Scientist: A tyrosine on a strand of dihydrofolate reductase lies at the centre of our site, with two minibinder helices against it.

The target is: MMSHIVAMDENRVIGKDNGLPWHLPADLAYFKRVTMGHAIVMGRKTFEAIGRPLPGRENIVVTRNRSFRPEGCLVLHSLDEVKQWAAGRNDEEVFIIGGAELFQATMPLADRLYVTKIFASFPGDTFYPPISEQEWEIVSYTQGTIDEKNRYDHAFLIYERKTGRA

The starting binder is: MEEEKKEVQKIFWKLYQYLKKRGYDKEAKILARLYLKYRNKSKKVVLSIFKIFAKKYPGKHPKKLLDLLKN

Structure prediction before any mutation:
């Protein structure tokens, strides 16, 4: 089972200058809680922005650079390798965590989208693809809480792919 | 952010939670989709959409949903 997990603003901004344009600790806590004990799949730029493998999760980096061999990670080199690797996971949930190119490439493969929607607008240079209402159905809405550390209004959404013809 | 958007969000969240607690998952999904689609419209427009929704599903939650919309 392949899922995306992503936080975005009202314009689908997901990044600026290799970072997040917001500070939202509740989203970081949500990300950790949802992904802990699972495989996380990321592009090379996302891995470099994180700077090290995230603890308690199986870290998979996708890059065409066959010389890229970071310690503590599994490296895959194509979308086909990601498909084959995921198929061997006994229906375990695996998480695509970014960046934009990997989200776009794996969107046709994804079964579920975990979307933190931040109800604000930020300057950004990196975007999540549009979420089609014809393809995706919201199945969960959880209202986030504004407090001293979490100053942006937000909600945690889960979308599932609408049943199509097999 | 605008006070009206926050008022509408609180109303939506109360409606959504009511539907989920009653086991009306299909109706809750529809309401969430409508809220997310129209949340950037005026309060009047969004609440009108919620009223149409509440009337369209009358046998399950007619009076309680309409009462929640009045605040």

Colleague: That is target Y141, surrounded by binder F12, W13, Y16, Y35 and L36. All structures and binding outcomes here are computed, not measured. Each design is compared with the reference, the best binder so far.

Scientist: Binder K29, in helix 2, touches target V139 and forms a salt bridge with E137. Which direction does predicted binding move with K29->S?

Colleague: Upward, so this becomes the reference. S29 and binder K20 hydrogen-bond to the target backbone at I138 and V139, respectively, though binder Q9 loses its bond to Q143. A small side chain may let the helix approach the strand.

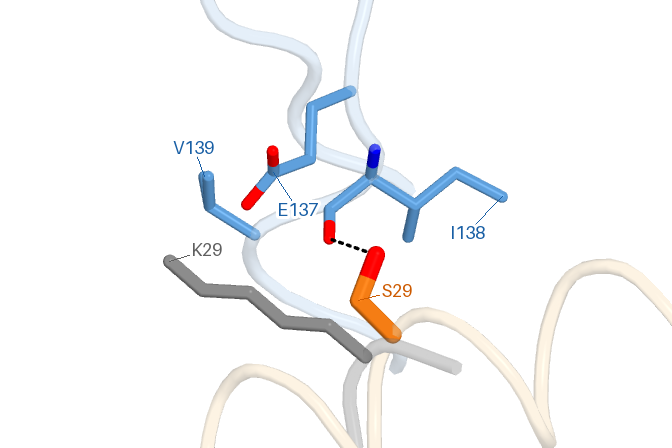
K29->S, with the old side chain gray, the new one orange, and target E137, I138 and V139 blue. Here and below, any dashes link polar atoms that lie close in one sampled model; the discussion ignores those that don't recur across predictions.

Scientist: Binder K21, in helix 1, has no stable target contact. Does binding get worse or better with K21->E?

Colleague: Most likely neither, by prediction, and the reference stays. Binder Q9 regains its bond to Q143, but E21 finds no partner, probably explaining the indifference to charge.

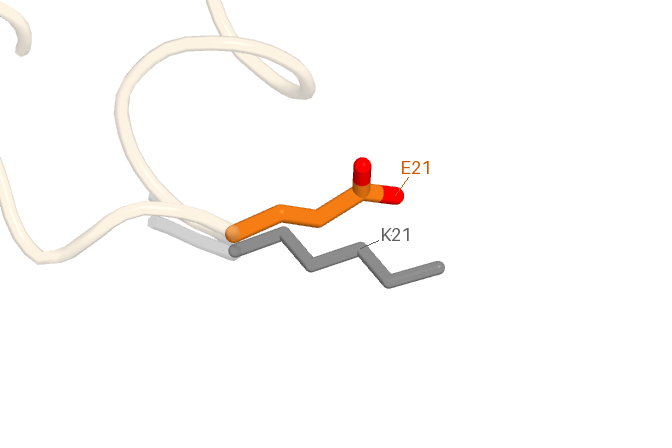
K21->E, with no target residue near enough to draw.

Scientist: Binder W13, in helix 1, rests against target Y141, T142 and Q143. Is W13->L tolerated without loss of affinity?

Colleague: Yes, and predicted affinity even improves greatly, making this the reference. L13 keeps Y141 and Q143, binder Q9 bonds to Q143 again, and S29 touches E137. Leucine may fit more easily than the bulky indole.

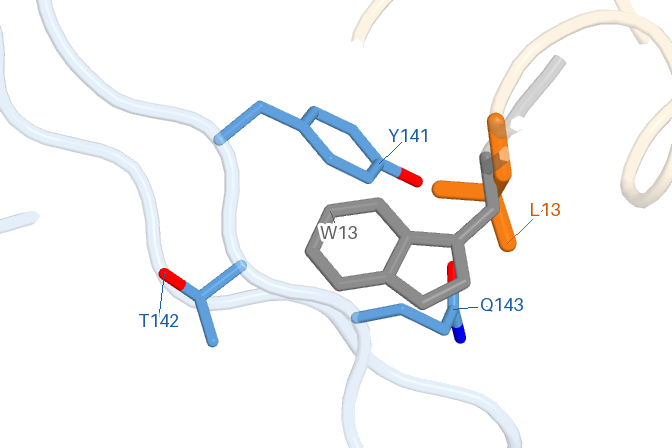
W13->L beside target Y141, T142 and Q143.

Scientist: Binder Q9 hydrogen-bonds to target Q143 and D153, and loop residue N40 to E10. In helix 2, Y35 touches Y141, while L36 touches F119 and L157. Does Q9->R + Y35->H + L36->V + N40->I improve or worsen binding?

Colleague: It worsens predicted binding greatly, so the reference stands. R9 pairs with target D153, H35 keeps Y141, and V36 meets K117, Y141 and L157, but I40 loses E10. That loss and the smaller helix 2 side chains may outweigh the new contacts.

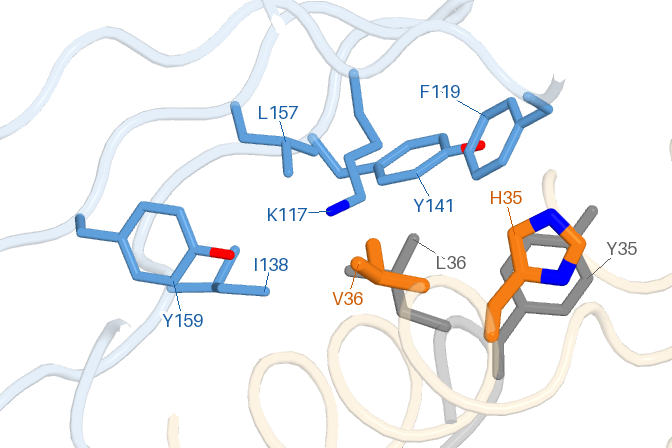
L36->V + Y35->H near target F119, Y141 and L157.

Scientist: Binder R33, in helix 2, forms a salt bridge with target E133. Weaker or stronger with R33->N?

Colleague: Neither, as modelled, so it isn't adopted. N33 still touches E133, suggesting the charge pairing is dispensable.

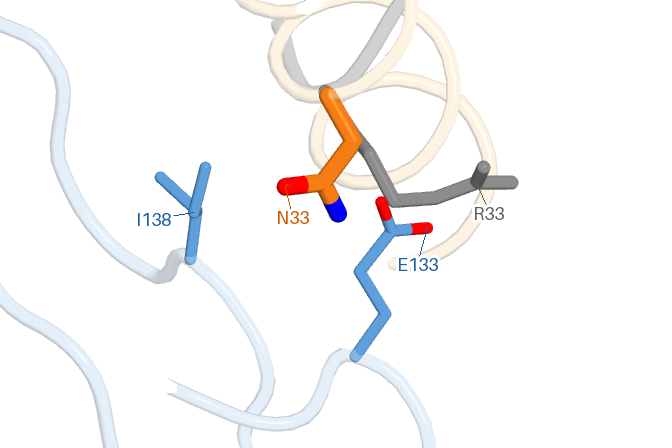
R33->N near target E133 and I138.

Scientist: Binder Q9 bonds to target Q143 and D153, L13 touches Y141 and Q143, and R33 pairs with E133. Loop residue R39 touches F119 and pairs with E10 and D153. Which way does binding move with Q9->N + L13->W + R33->A + R39->T?

Colleague: Sharply downward in the prediction, and the reference stays. No reliable pose emerges. Restoring tryptophan plausibly contributes, given the earlier comparison, but the changes can't be separated.

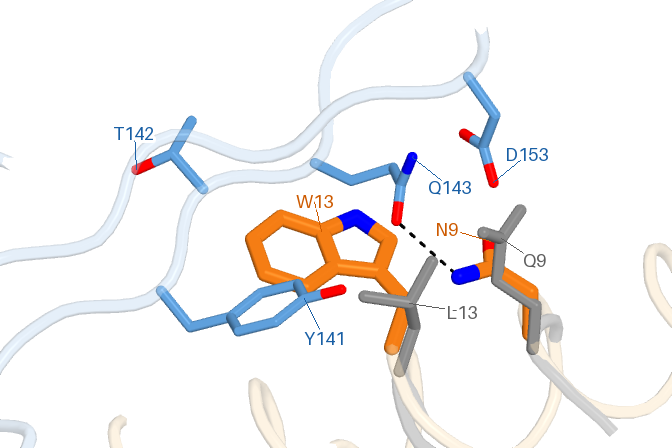
L13->W + Q9->N near target Y141, T142, Q143 and D153.

Scientist: Binder F12 and Y16 touch target Y141, with Y16 also bonding to its backbone. S29 touches E137 and bonds to the I138 backbone, and A32 touches I138. Is binding worse or better with F12->D + Y16->T + S29->V + A32->I?

Colleague: Much worse, the prediction says, so none is kept. The binder's placement is uncertain. Removing two aromatic rings while crowding I138 could spoil the fit.

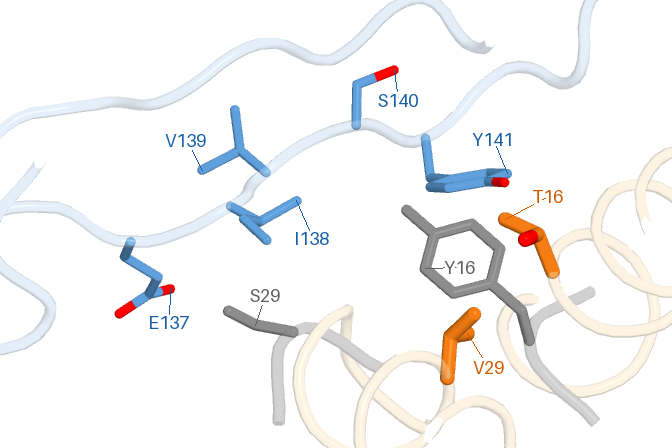
Y16->T + S29->V, laid onto the reference pose, beside target E137 through Y141.

Scientist: Binder K6 and K10, in helix 1, lack stable target contacts. Y16 touches Y141 and bonds to its backbone, and R33 pairs with E133. Is K6->L + K10->S + Y16->F + R33->N tolerated?

Colleague: Yes, and predicted affinity improves, so all four enter the reference. F16 lacks the hydrogen bond but lies against target I138, S140 and Y141. N33 touches E133, while L6 and S10 remain unengaged. Binder Q9 loses its D153 bond, and L36 loses L157. Broader packing by phenylalanine may help, though its contribution isn't isolated.

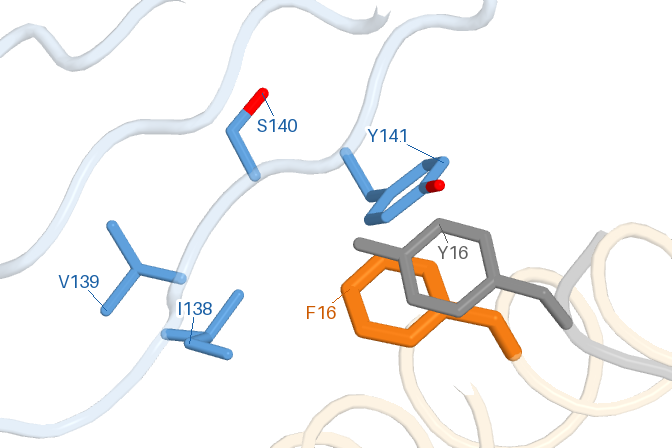
Y16->F beside target I138, V139, S140 and Y141.

Scientist: Binder Q9, in helix 1, now touches and bonds to target Q143. Does Q9->R improve or worsen binding?

Colleague: Neither; it looks neutral in the prediction, and Q9 stays. R9 still touches Q143 and trades the hydrogen bond for a salt bridge with D153, apparently an even exchange.

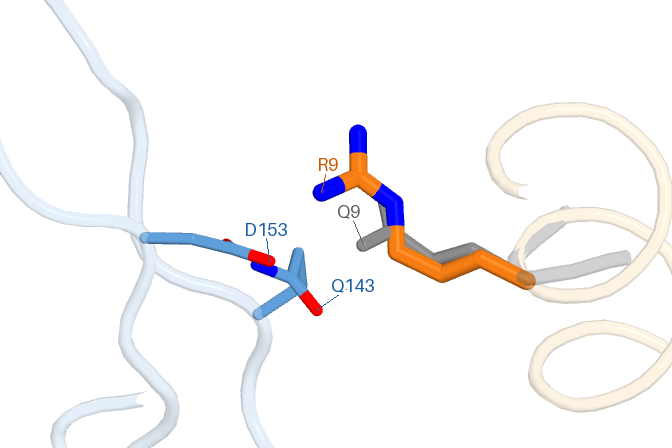
Q9->R near target Q143 and D153.

Scientist: Binder F12, L13 and L36 surround target Y141. L13 also touches Q143, L36 touches F119, and A32 meets I138. Weaker or stronger with F12->R + L13->S + A32->L + L36->F?

Colleague: Far weaker, as predicted, leaving the reference unchanged. There is no dependable pose. Polar replacements may uncover Y141, while larger residues may crowd helix 2 against the target.

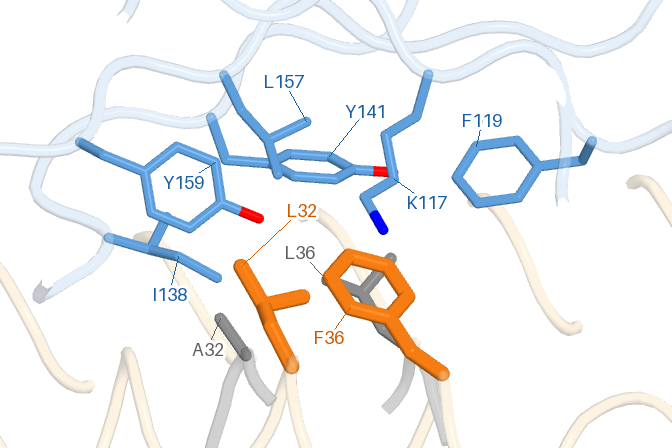
L36->F + A32->L near target F119, I138, Y141 and L157.

Scientist: Binder D25, in helix 2, only grazes target E137. Which direction does binding move with D25->R?

Colleague: Nowhere; predicted binding stays flat, and D25 remains. R25 forms salt bridges with target E137 and E160, but competition from water may cancel their benefit.

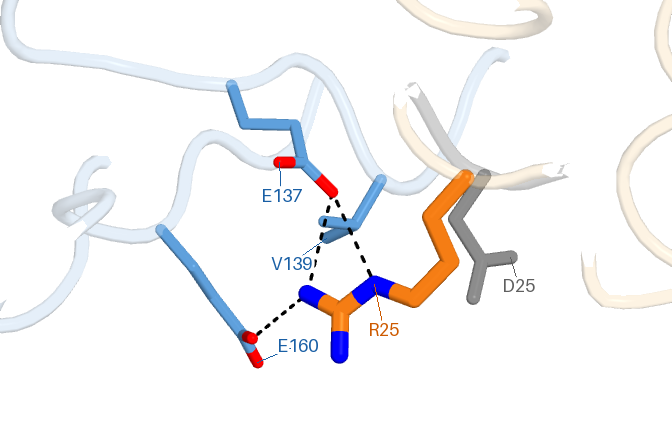
D25->R near target E137, V139 and E160.

Scientist: Binder K20, in helix 1, hydrogen-bonds to the backbone of target V139. Does binding get worse or better with K20->I?

Colleague: Worse, by prediction, so K20 stays. I20 merely brushes V139. Its side chain cannot donate a hydrogen bond, which probably explains the loss.

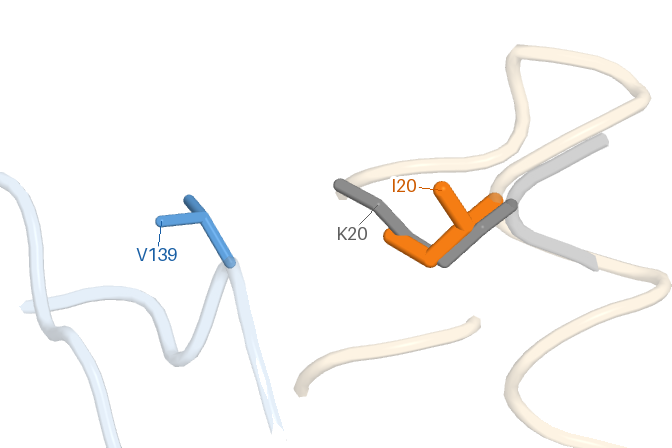
K20->I beside target V139.

Scientist: Binder F12 and L36 touch target Y141, L36 and R39 touch F119, and N33 meets E133. R39 also pairs with D153. Is F12->Y + N33->K + L36->M + R39->M tolerated?

Colleague: No, predicted affinity falls steeply, and the reference holds. Without a trustworthy pose, contacts can't explain it, though methionine cannot replace arginine's salt bridge.

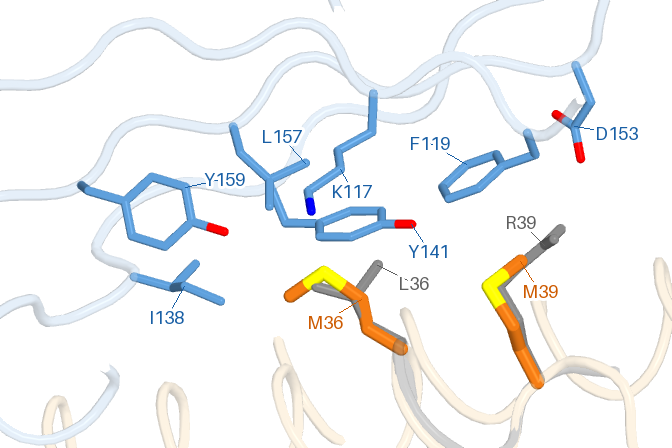
L36->M + R39->M, laid onto the reference pose, near target F119, Y141 and D153.

Scientist: Binder K26, in helix 2, scarcely reaches target E137. Does K26->R improve or worsen binding?

Colleague: Neither, as computed, so K26 remains. Arginine keeps the charge and the same marginal contact, presumably changing little.

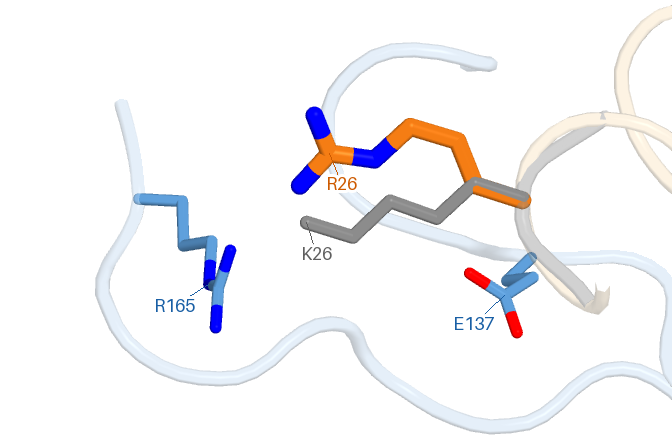
K26->R near target E137 and R165.

Scientist: Binder L68, in helix 4, makes no lasting target contact. Weaker or stronger with L68->I?

Colleague: Neither is predicted, and L68 stays. I68 also lies away from the target, where a similar hydrophobic residue probably serves equally well.

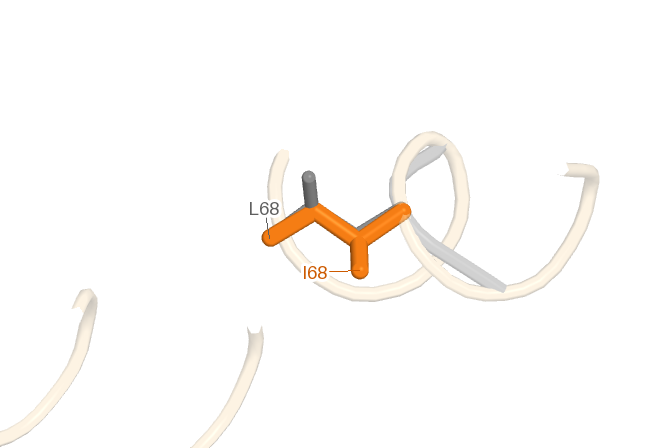
L68->I, with no target residue close enough to show.

Scientist: Binder L13 touches target Y141 and Q143, D25 grazes E137, and L36 touches F119 and Y141. R39 rests on F119 and pairs with D153. Which way does binding move with L13->E + D25->E + L36->R + R39->H?

Colleague: Far downward in the prediction, so these are dropped. The binder can't be placed with confidence. Charges replacing the leucines around Y141 are a plausible cause, as is losing R39.

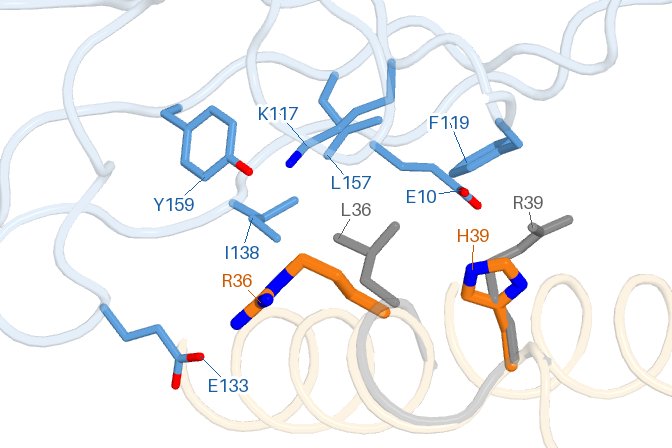
L36->R + R39->H, laid onto the reference pose, near target E10, F119 and L157.

Scientist: Which design is best overall?

Colleague: The one carrying K6->L + K10->S + W13->L + Y16->F + K29->S + R33->N. It is predicted to bind far better than the start, with a confidently modelled interface.

Its sequence is: MEEEKLEVQSIFLKLFQYLKKRGYDKEASILANLYLKYRNKSKKVVLSIFKIFAKKYPGKHPKKLLDLLKN

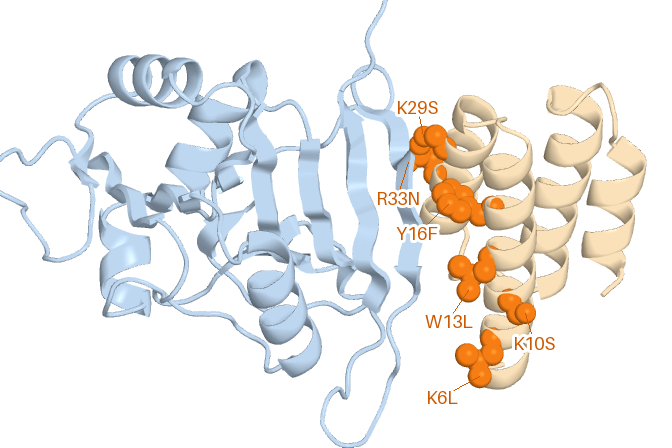
The final complex, with the target pale blue, the binder pale orange, and side chains differing from the start as orange spheres.

Scientist: What does this target want from a binder?

Colleague: The predictions favor a hydrophobic cradle for target Y141, built from binder F12, L13, F16, Y35 and L36, with leucine much preferred to tryptophan at 13. They also favor hydrogen bonds to the strand's backbone from binder K20 and a small S29, with A32 close against target I138. At the edges, binder Q9 bonds to Q143, and R39 covers F119 while pairing with D153.

Extra salt bridges from binder positions 9, 25 or 33 bring no predicted gain. The predictions argue against removing the hydrogen-bond donor at 20, and against combinations that put charges in the cradle, enlarge A32 or replace R39, although those grouped changes leave each residue's share uncertain.